How does a binder grip a surface that is greasy in the middle and polar around the edges? This site on an Asp23/Gls24 family envelope stress response protein from Chloroflexota posed that problem. Its helices and loops offered nonpolar side chains to cover, alongside charged groups and exposed backbone that need new partners once water is displaced.

The target sequence: MSETNPLGNIFVSHRAIASIAHMAAIESYGVVGLAAKNLAEDLANKIVKDPSKGVEVEFKDDGIIVDLYIIVEYGTRIKMVTSSVAENVRYQIEKWLELPVKEVNVHVRGLRISDTD

The starting binder, a nanobody: QVQLVESGGGLVQTGGSLRLSCAASGRTSDNAIMGWFRQAPGKEREFVSSINWSLELTFYANSVKGRFTISRDNAKNTVYLQMNSLKAEDTAVYYCAAAPPSQPRPYRLETFDYWGQGTQVTVSS

Predicted structure:
């Protein structure tokens, strides 16, 4: 449960923020999906469907910090993908909620060749 | 295009419960953002709760968090507001509202394009 909310009169849950971040990340070029933060190596590339398992949100006095754990498509430039994800996540959260985002930290948990389509 | 019909209002004692319903008809209800606002006599309409079903996002005014629960029945295209532990200050006309699914800030009045006629909730001591 969030104790501090910069929106004042509106309650916004960690789950709501995580859902927006998840949407922004999977829409970004080069992202195959999200993964859990703490994985044994045999689980490192498992894509999770629940936003709360691949996104961490921390509330601060004047905004939030978001950590995402992503799986990137093989052959993409990782730094460009992570920068693009961070930019889009910040944009969508601030647009959707008028909630200041202090940091977006994007962690690459694995690489994968996407299914043919 | 969207029509909203509220029901479930009435008179209830402090500490009691009511469940409001809002049936939506029209083209866009599957992914619409749906919500509840209320207006007490002499006051401006204020946000109560909203839900974006497709993103599984729910929002609450701090004044009702923990007491009210918004939910949706996809099969009936109906949104509900379960109101528990009612207080005198919850007395108001409650309005159902709807917005396109891509609209940000689902707690602002201007986000919502469609409005119901309202249902009266009166909480007496």
């Amino acid at each position: 449960m969030s104790e501090t909310n910069p929106l004042g009169n509106i309650f916004v849950s960690h789950r709501a923020i995580a859902s927006i971040a998840h949407m922004a990340a999977i829409e970004s070029y080069g992202v195959v999906g999200l993964a859990a933060k703490n994985l044994a190596e045999d689980l490192a590339n498992k894509i999770v469907k629940d936003p709360s398992k691949g996104v961490e949100v921390e509330f601060k006095d004047d905004g939030i910090i978001v950590d995402l754990y992503i799986i990137v498509e093989y052959g993409t430039r990782i730094k460009m993908v992570t920068s693009s994800v961070a930019e889009n996540v910040r944009y969508q959260i601030e647009k959707w909620l008028e909630l200041p985002v202090k940091e977006v930290n994007v962690h690459v948990r694995g690489l994968r060749i996407s299914d043919t389509d | 295009q969207v029509q909203l019909v509220e029901s479930g209002g009435g008179l209830v004692q402090t500490g009691g419960s009511l469940r409001l319903s809002c049936a939506a008809s029209g083209r866009t209800s599957d992914n619409a953002i749906m919500g509840w606002f209320r207006q007490a006599p002499g006051k401006e309409r204020e946000f109560v709760s909203s839900i974006n079903w497709s993103l599984e996002l729910t929002f609450y005014a701090n004044s009702v968090k923990g007491r009210f629960t918004i939910s949706r029945d996809n099969a009936k295209n109906t949104v509900y507001l379960q109101m528990n532990s009612l207080k005198a200050e919850d007395t108001a006309v409650y309005y159902c509202a709807a917005a396109p699914p891509s609209q940000p800030r689902p707690y602002r009045l201007e986000t919502f394009d469609y409005w119901g006629q309202g249902t009266q909730v009166t909480v007496s001591s």

Numbering is sequential along each chain rather than by an antibody scheme. All structures were computed, and each change in binding reflects a model's assessment of the interface, not a measurement.

In the starting model, the nanobody's third binding loop, CDR3, lay against target residues Lys95 to Glu98. CDR1 also touched target Trp96, CDR2 reached target Ala16 and Leu97, and the framework ran along the target loop from Gly8 to Phe11. Each mutant was built from the best design so far, the incumbent, and compared with it.

## Mutant 1: F59H/P104L

Once F59H/P104L was made, the predicted interaction was severely undermined. In CDR2, Phe59 had rested on target Val12 and Leu97, while Pro104 in CDR3 had lain against target Lys95 and Trp96. The mutant could not be placed reliably on the target. Histidine is more polar than phenylalanine and leucine lacks proline's rigidity, so either substitution could have been responsible.

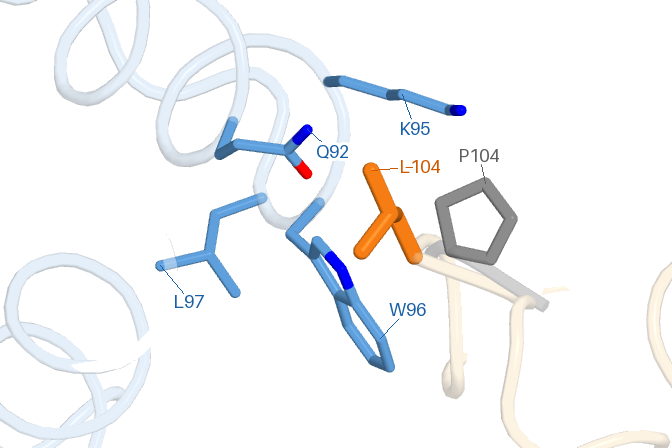
P104L laid onto the earlier pose, with the old side chain in gray, the new one in orange and target Gln92, Lys95, Trp96 and Leu97 in blue. The close-ups each come from a single predicted structure, whose polar contacts are dashed; only those that persist from model to model count as bonds in the text.

## Mutant 2: R105N

The binder was modified through R105N, and its predicted affinity fell sharply. Arg105 in CDR3 had hydrogen-bonded to the backbone of target Lys95, paired backbone to backbone with Trp96 and leaned on Glu98. With asparagine, no dependable binding arrangement emerged, suggesting that arginine's reach or positive charge mattered beside this acidic residue.

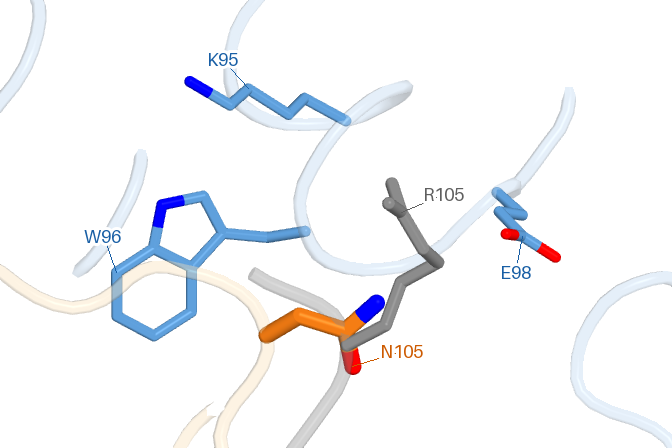
R105N beside target Lys95, Trp96 and Glu98.

## Mutant 3: N52Y/Y107R

Introducing N52Y/Y107R greatly lowered the computed affinity. Asn52 in CDR2 had only grazed target Trp96. Tyr107 in CDR3 had been much busier, covering target Ile10 and Leu97 and hydrogen-bonding to Glu98 and the Leu97 backbone. The mutant's placement was uncertain, and the cost of added bulk at one position could not be separated from that of a lost ring at the other.

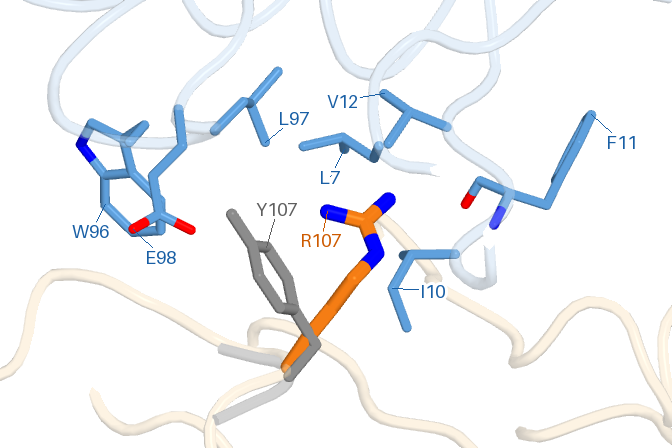
Y107R laid onto the earlier pose, among target residues including Ile10, Leu97 and Glu98.

## Mutant 4: F59R/R105G

F59R/R105G was predicted to make a far looser binder than the incumbent. It put a charge where Phe59 had met nonpolar target Val12 and Leu97, and removed the Arg105 side chain beside target Glu98. Either could explain why no convincing complex formed.

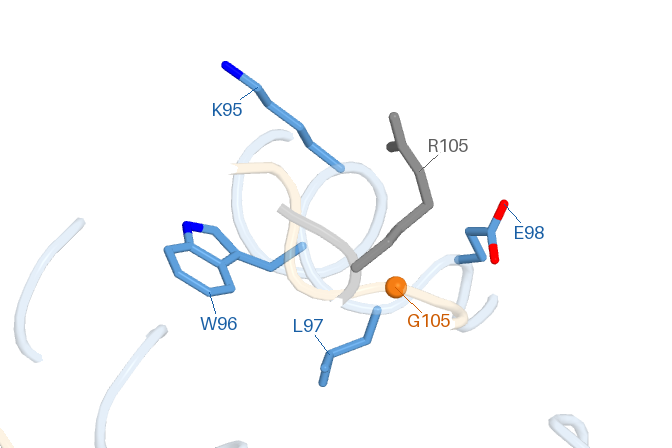
R105G laid onto the earlier pose, near target Lys95, Trp96, Leu97 and Glu98.

## Mutant 5: I33K/R105G

With I33K/R105G in place, the modelled interaction was much weaker. Ile33 in CDR1 had offered target Trp96 a branched, nonpolar surface, which gave way to a flexible, charged lysine. Glycine may also have loosened the CDR3 backbone where it bonded to that same target residue. No trustworthy pose remained, and neither substitution could be singled out.

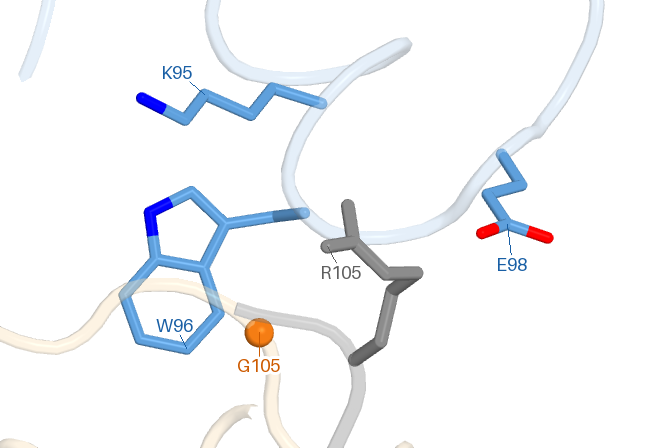
R105G with target Lys95, Trp96 and Glu98.

## Mutant 6: S102N

S102N altered CDR3, and the predicted affinity rose. Serine and asparagine alike only brushed target Trp96, so the local contacts did not explain the gain. Elsewhere, framework Asn62 picked up contact with target Phe11, perhaps through a small shift in how the binder sat. This mutant became the incumbent.

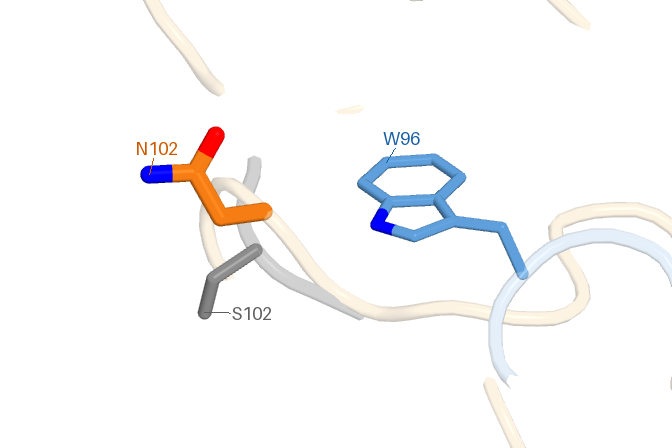
S102N near target Trp96.

## Mutant 7: L57V/Q103R

Introducing L57V/Q103R raised the expected affinity. In the incumbent, Leu57 of CDR2 had touched target Ala16 and Ser19, whereas the shorter valine kept only Ala16. Position 103 in CDR3 made a glancing contact with target Trp96 both before and after. These contacts offered no clear reason for the improvement, and the substitutions were carried forward together, with neither earning separate credit.

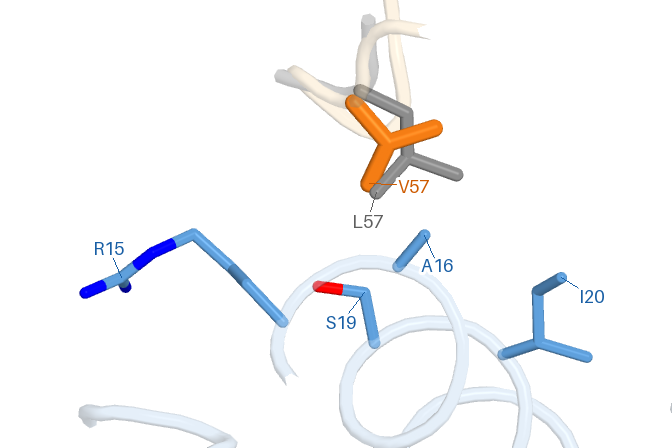
L57V facing target Arg15, Ala16, Ser19 and Ile20.

## Mutant 8: R105S

By prediction, R105S made the nanobody a much looser binder. Arg105 had still engaged target Lys95, Trp96 and Glu98, and serine left the binding arrangement unresolved. Serine can form the same backbone hydrogen bonds in principle, so this result, like the one with asparagine, pointed to a role for the long, charged side chain.

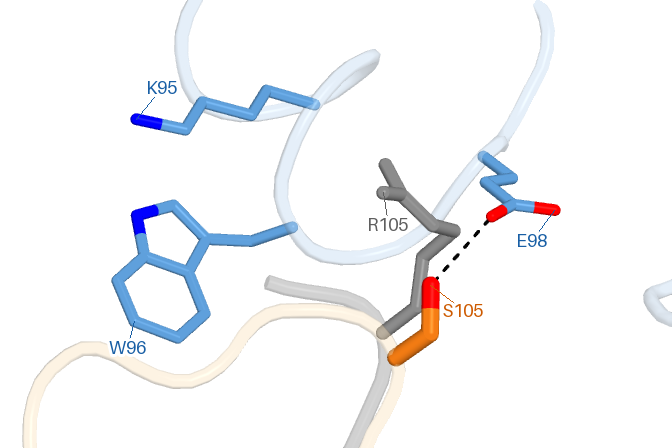
R105S alongside target Lys95, Trp96 and Glu98.

## Mutant 9: F59L

Once F59L was made, the computed interaction was badly weakened. The incumbent's Phe59 had spanned target Ala16 and Leu97, but leucine reached only Leu97. Binder Pro104 also lost its contact with target Trp96. Being nonpolar was apparently not enough here, and the broad, flat ring probably filled a space that leucine could not.

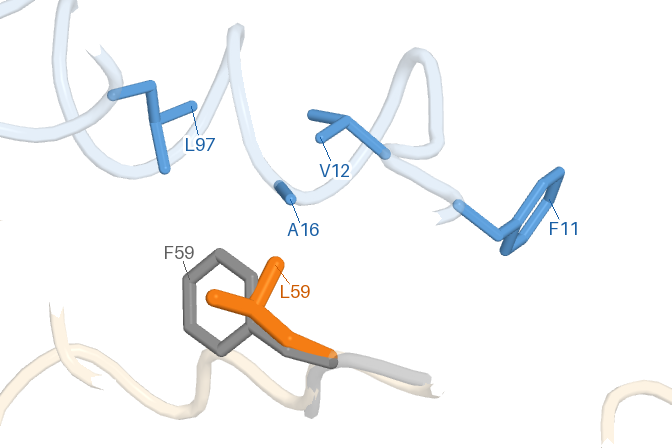
F59L among target Phe11, Val12, Ala16 and Leu97.

## Mutant 10: N52F

CDR2 was modified through N52F, and the predicted affinity dropped steeply. Asn52 had scarcely reached target Trp96, and with phenylalanine the binder had no reliable position on the target. A ring beside tryptophan can be favorable, but this one may have been too large or too nonpolar for the spot.

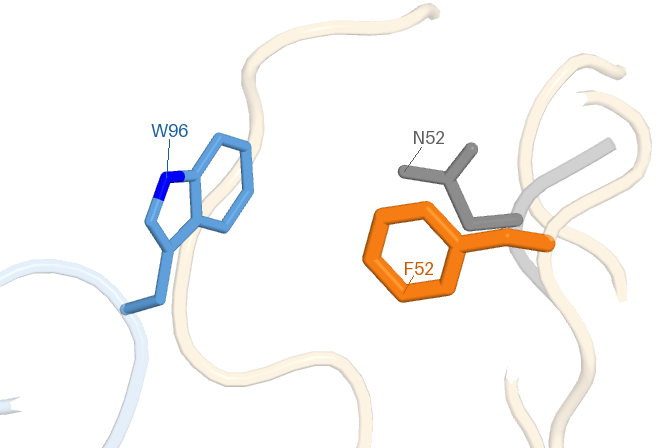
N52F next to target Trp96.

## Mutant 11: Y107R

Introducing Y107R alone greatly reduced the modelled affinity. Tyr107 had nestled against target Ile10, Leu97 and Glu98, hydrogen-bonding to the Leu97 backbone and to Glu98. Although arginine might have paired with the glutamate, no credible complex emerged. A complementary charge seemed a poor trade for an aromatic ring with a polar tip.

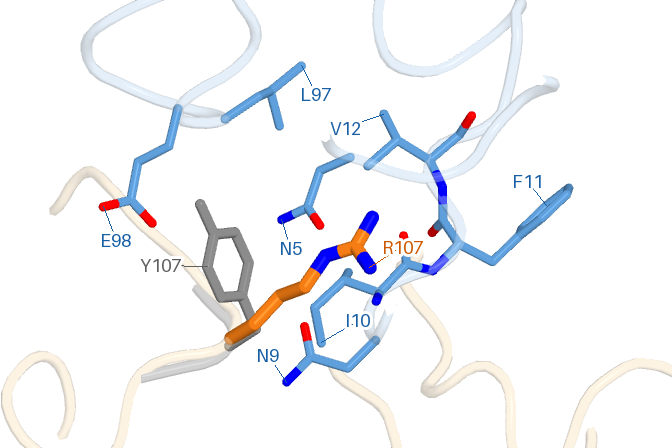
Y107R laid onto the earlier pose, with target residues including Ile10, Leu97 and Glu98.

## Mutant 12: R105L/Y107F

R105L/Y107F was expected to bind far more loosely than the incumbent. Leu105 kept the backbone pairing with target Trp96 and touched Leu97 and Glu98, but lost the hydrogen bond to Lys95. Phe107 sat against target Leu7, Ile10 and Leu97 without tyrosine's hydrogen bonds, and binder Phe59 gained contact with target Val12. The new nonpolar contacts apparently could not repay the lost polar ones, though each substitution's share remained unknown.

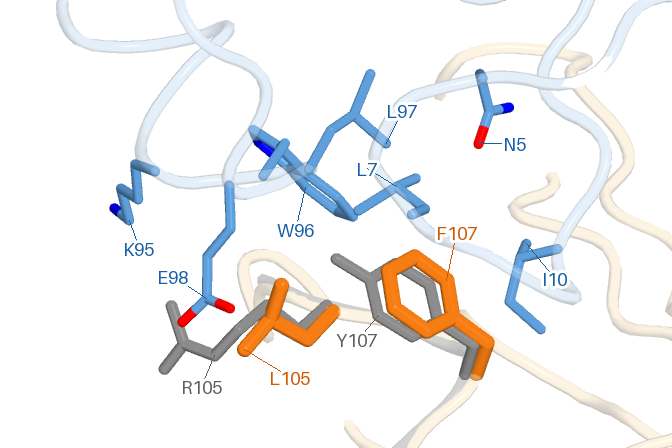
R105L/Y107F with target residues including Leu7, Ile10, Lys95, Trp96, Leu97 and Glu98.

## Mutant 13: N52H

Once N52H was made, the predicted interaction was strengthened. Where asparagine had skimmed target Trp96, histidine settled against it. Its ring is smaller than those of phenylalanine and tyrosine and keeps some of asparagine's polarity, which may explain why it suited this position. N52H joined the incumbent.

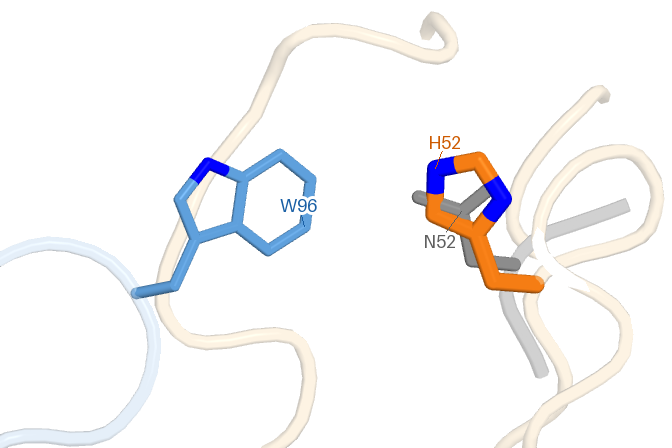
N52H beside target Trp96.

## Mutant 14: P101R

CDR3 was changed through P101R, and the computed affinity fell a long way. Pro101 had hardly met target Trp96, and arginine found no lasting partner. Binder Asn62 gained contact with target Phe11, as did binder Asn102 with Trp96. In CDR2, however, His52 and Leu55 came away from target Trp96, and Val57 from target Arg15. The proline may therefore have held a loop shape that helped seat the neighboring CDR2.

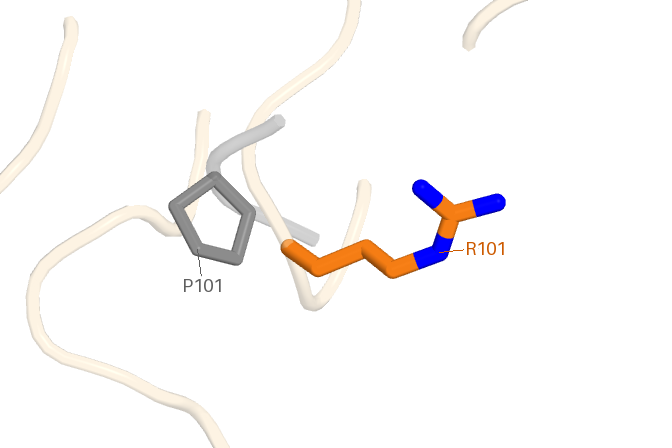
P101R, with no target residue close enough to be drawn.

## Mutant 15: F59Y/Y107Q

Introducing F59Y/Y107Q lowered the predicted affinity drastically. It added a hydroxyl to the ring that had bridged target Ala16 and Leu97, and removed the ring that had covered target Ile10, Leu97 and Glu98. The mutant's pose was too uncertain to show which did more harm, and the incumbent stood.

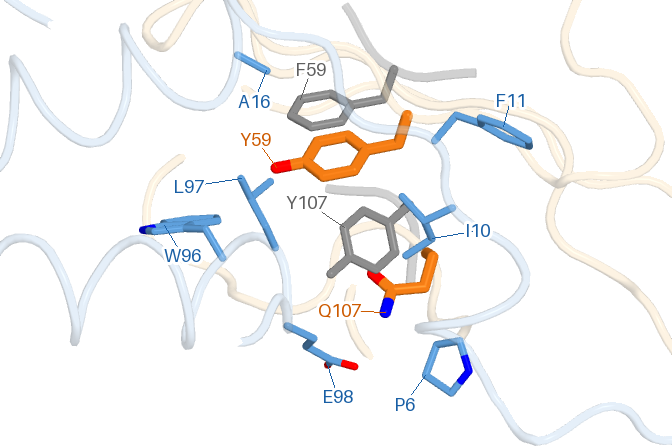
F59Y/Y107Q with target residues including Ile10, Ala16, Leu97 and Glu98.

## The resulting design

The best design overall carried N52H/L57V/S102N/Q103R. It was predicted to bind far better than the starting nanobody, with a confidently modelled interface.

Its sequence: QVQLVESGGGLVQTGGSLRLSCAASGRTSDNAIMGWFRQAPGKEREFVSSIHWSLEVTFYANSVKGRFTISRDNAKNTVYLQMNSLKAEDTAVYYCAAAPPNRPRPYRLETFDYWGQGTQVTVSS

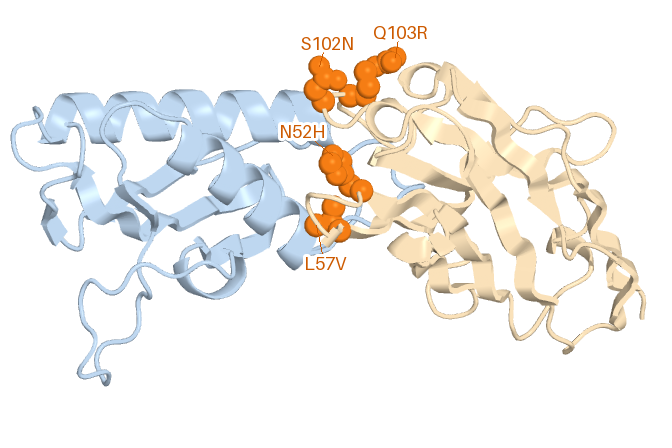
The whole final complex, with the target in pale blue, the binder in pale orange and the side chains that differ from the start as orange spheres.

The predictions favored a binder that covered target Trp96 and Leu97 while satisfying the polar groups around them. On the binder, that meant a broad nonpolar ring at Phe59, a long cationic side chain at Arg105 and a hydrogen-bonding aromatic at Tyr107. His52, Leu55, Pro104 and Pro106 gathered around target Trp96. The salt bridge from binder Arg108 to target Glu98 persisted, as did the contacts of framework Phe47, Tyr60, Asn62 and Lys65 with the target's Gly8 to Phe11 loop, though none of these was tested by substitution.

Predicted gains came at the margins of the interface: a small polar ring at binder position 52, asparagine at 102, and valine at 57 together with arginine at 103. The predictions argued against phenylalanine at 52, leucine at 59, short side chains at 105, and arginine in place of either Tyr107 or Pro101, even though that proline made almost no contact with the target.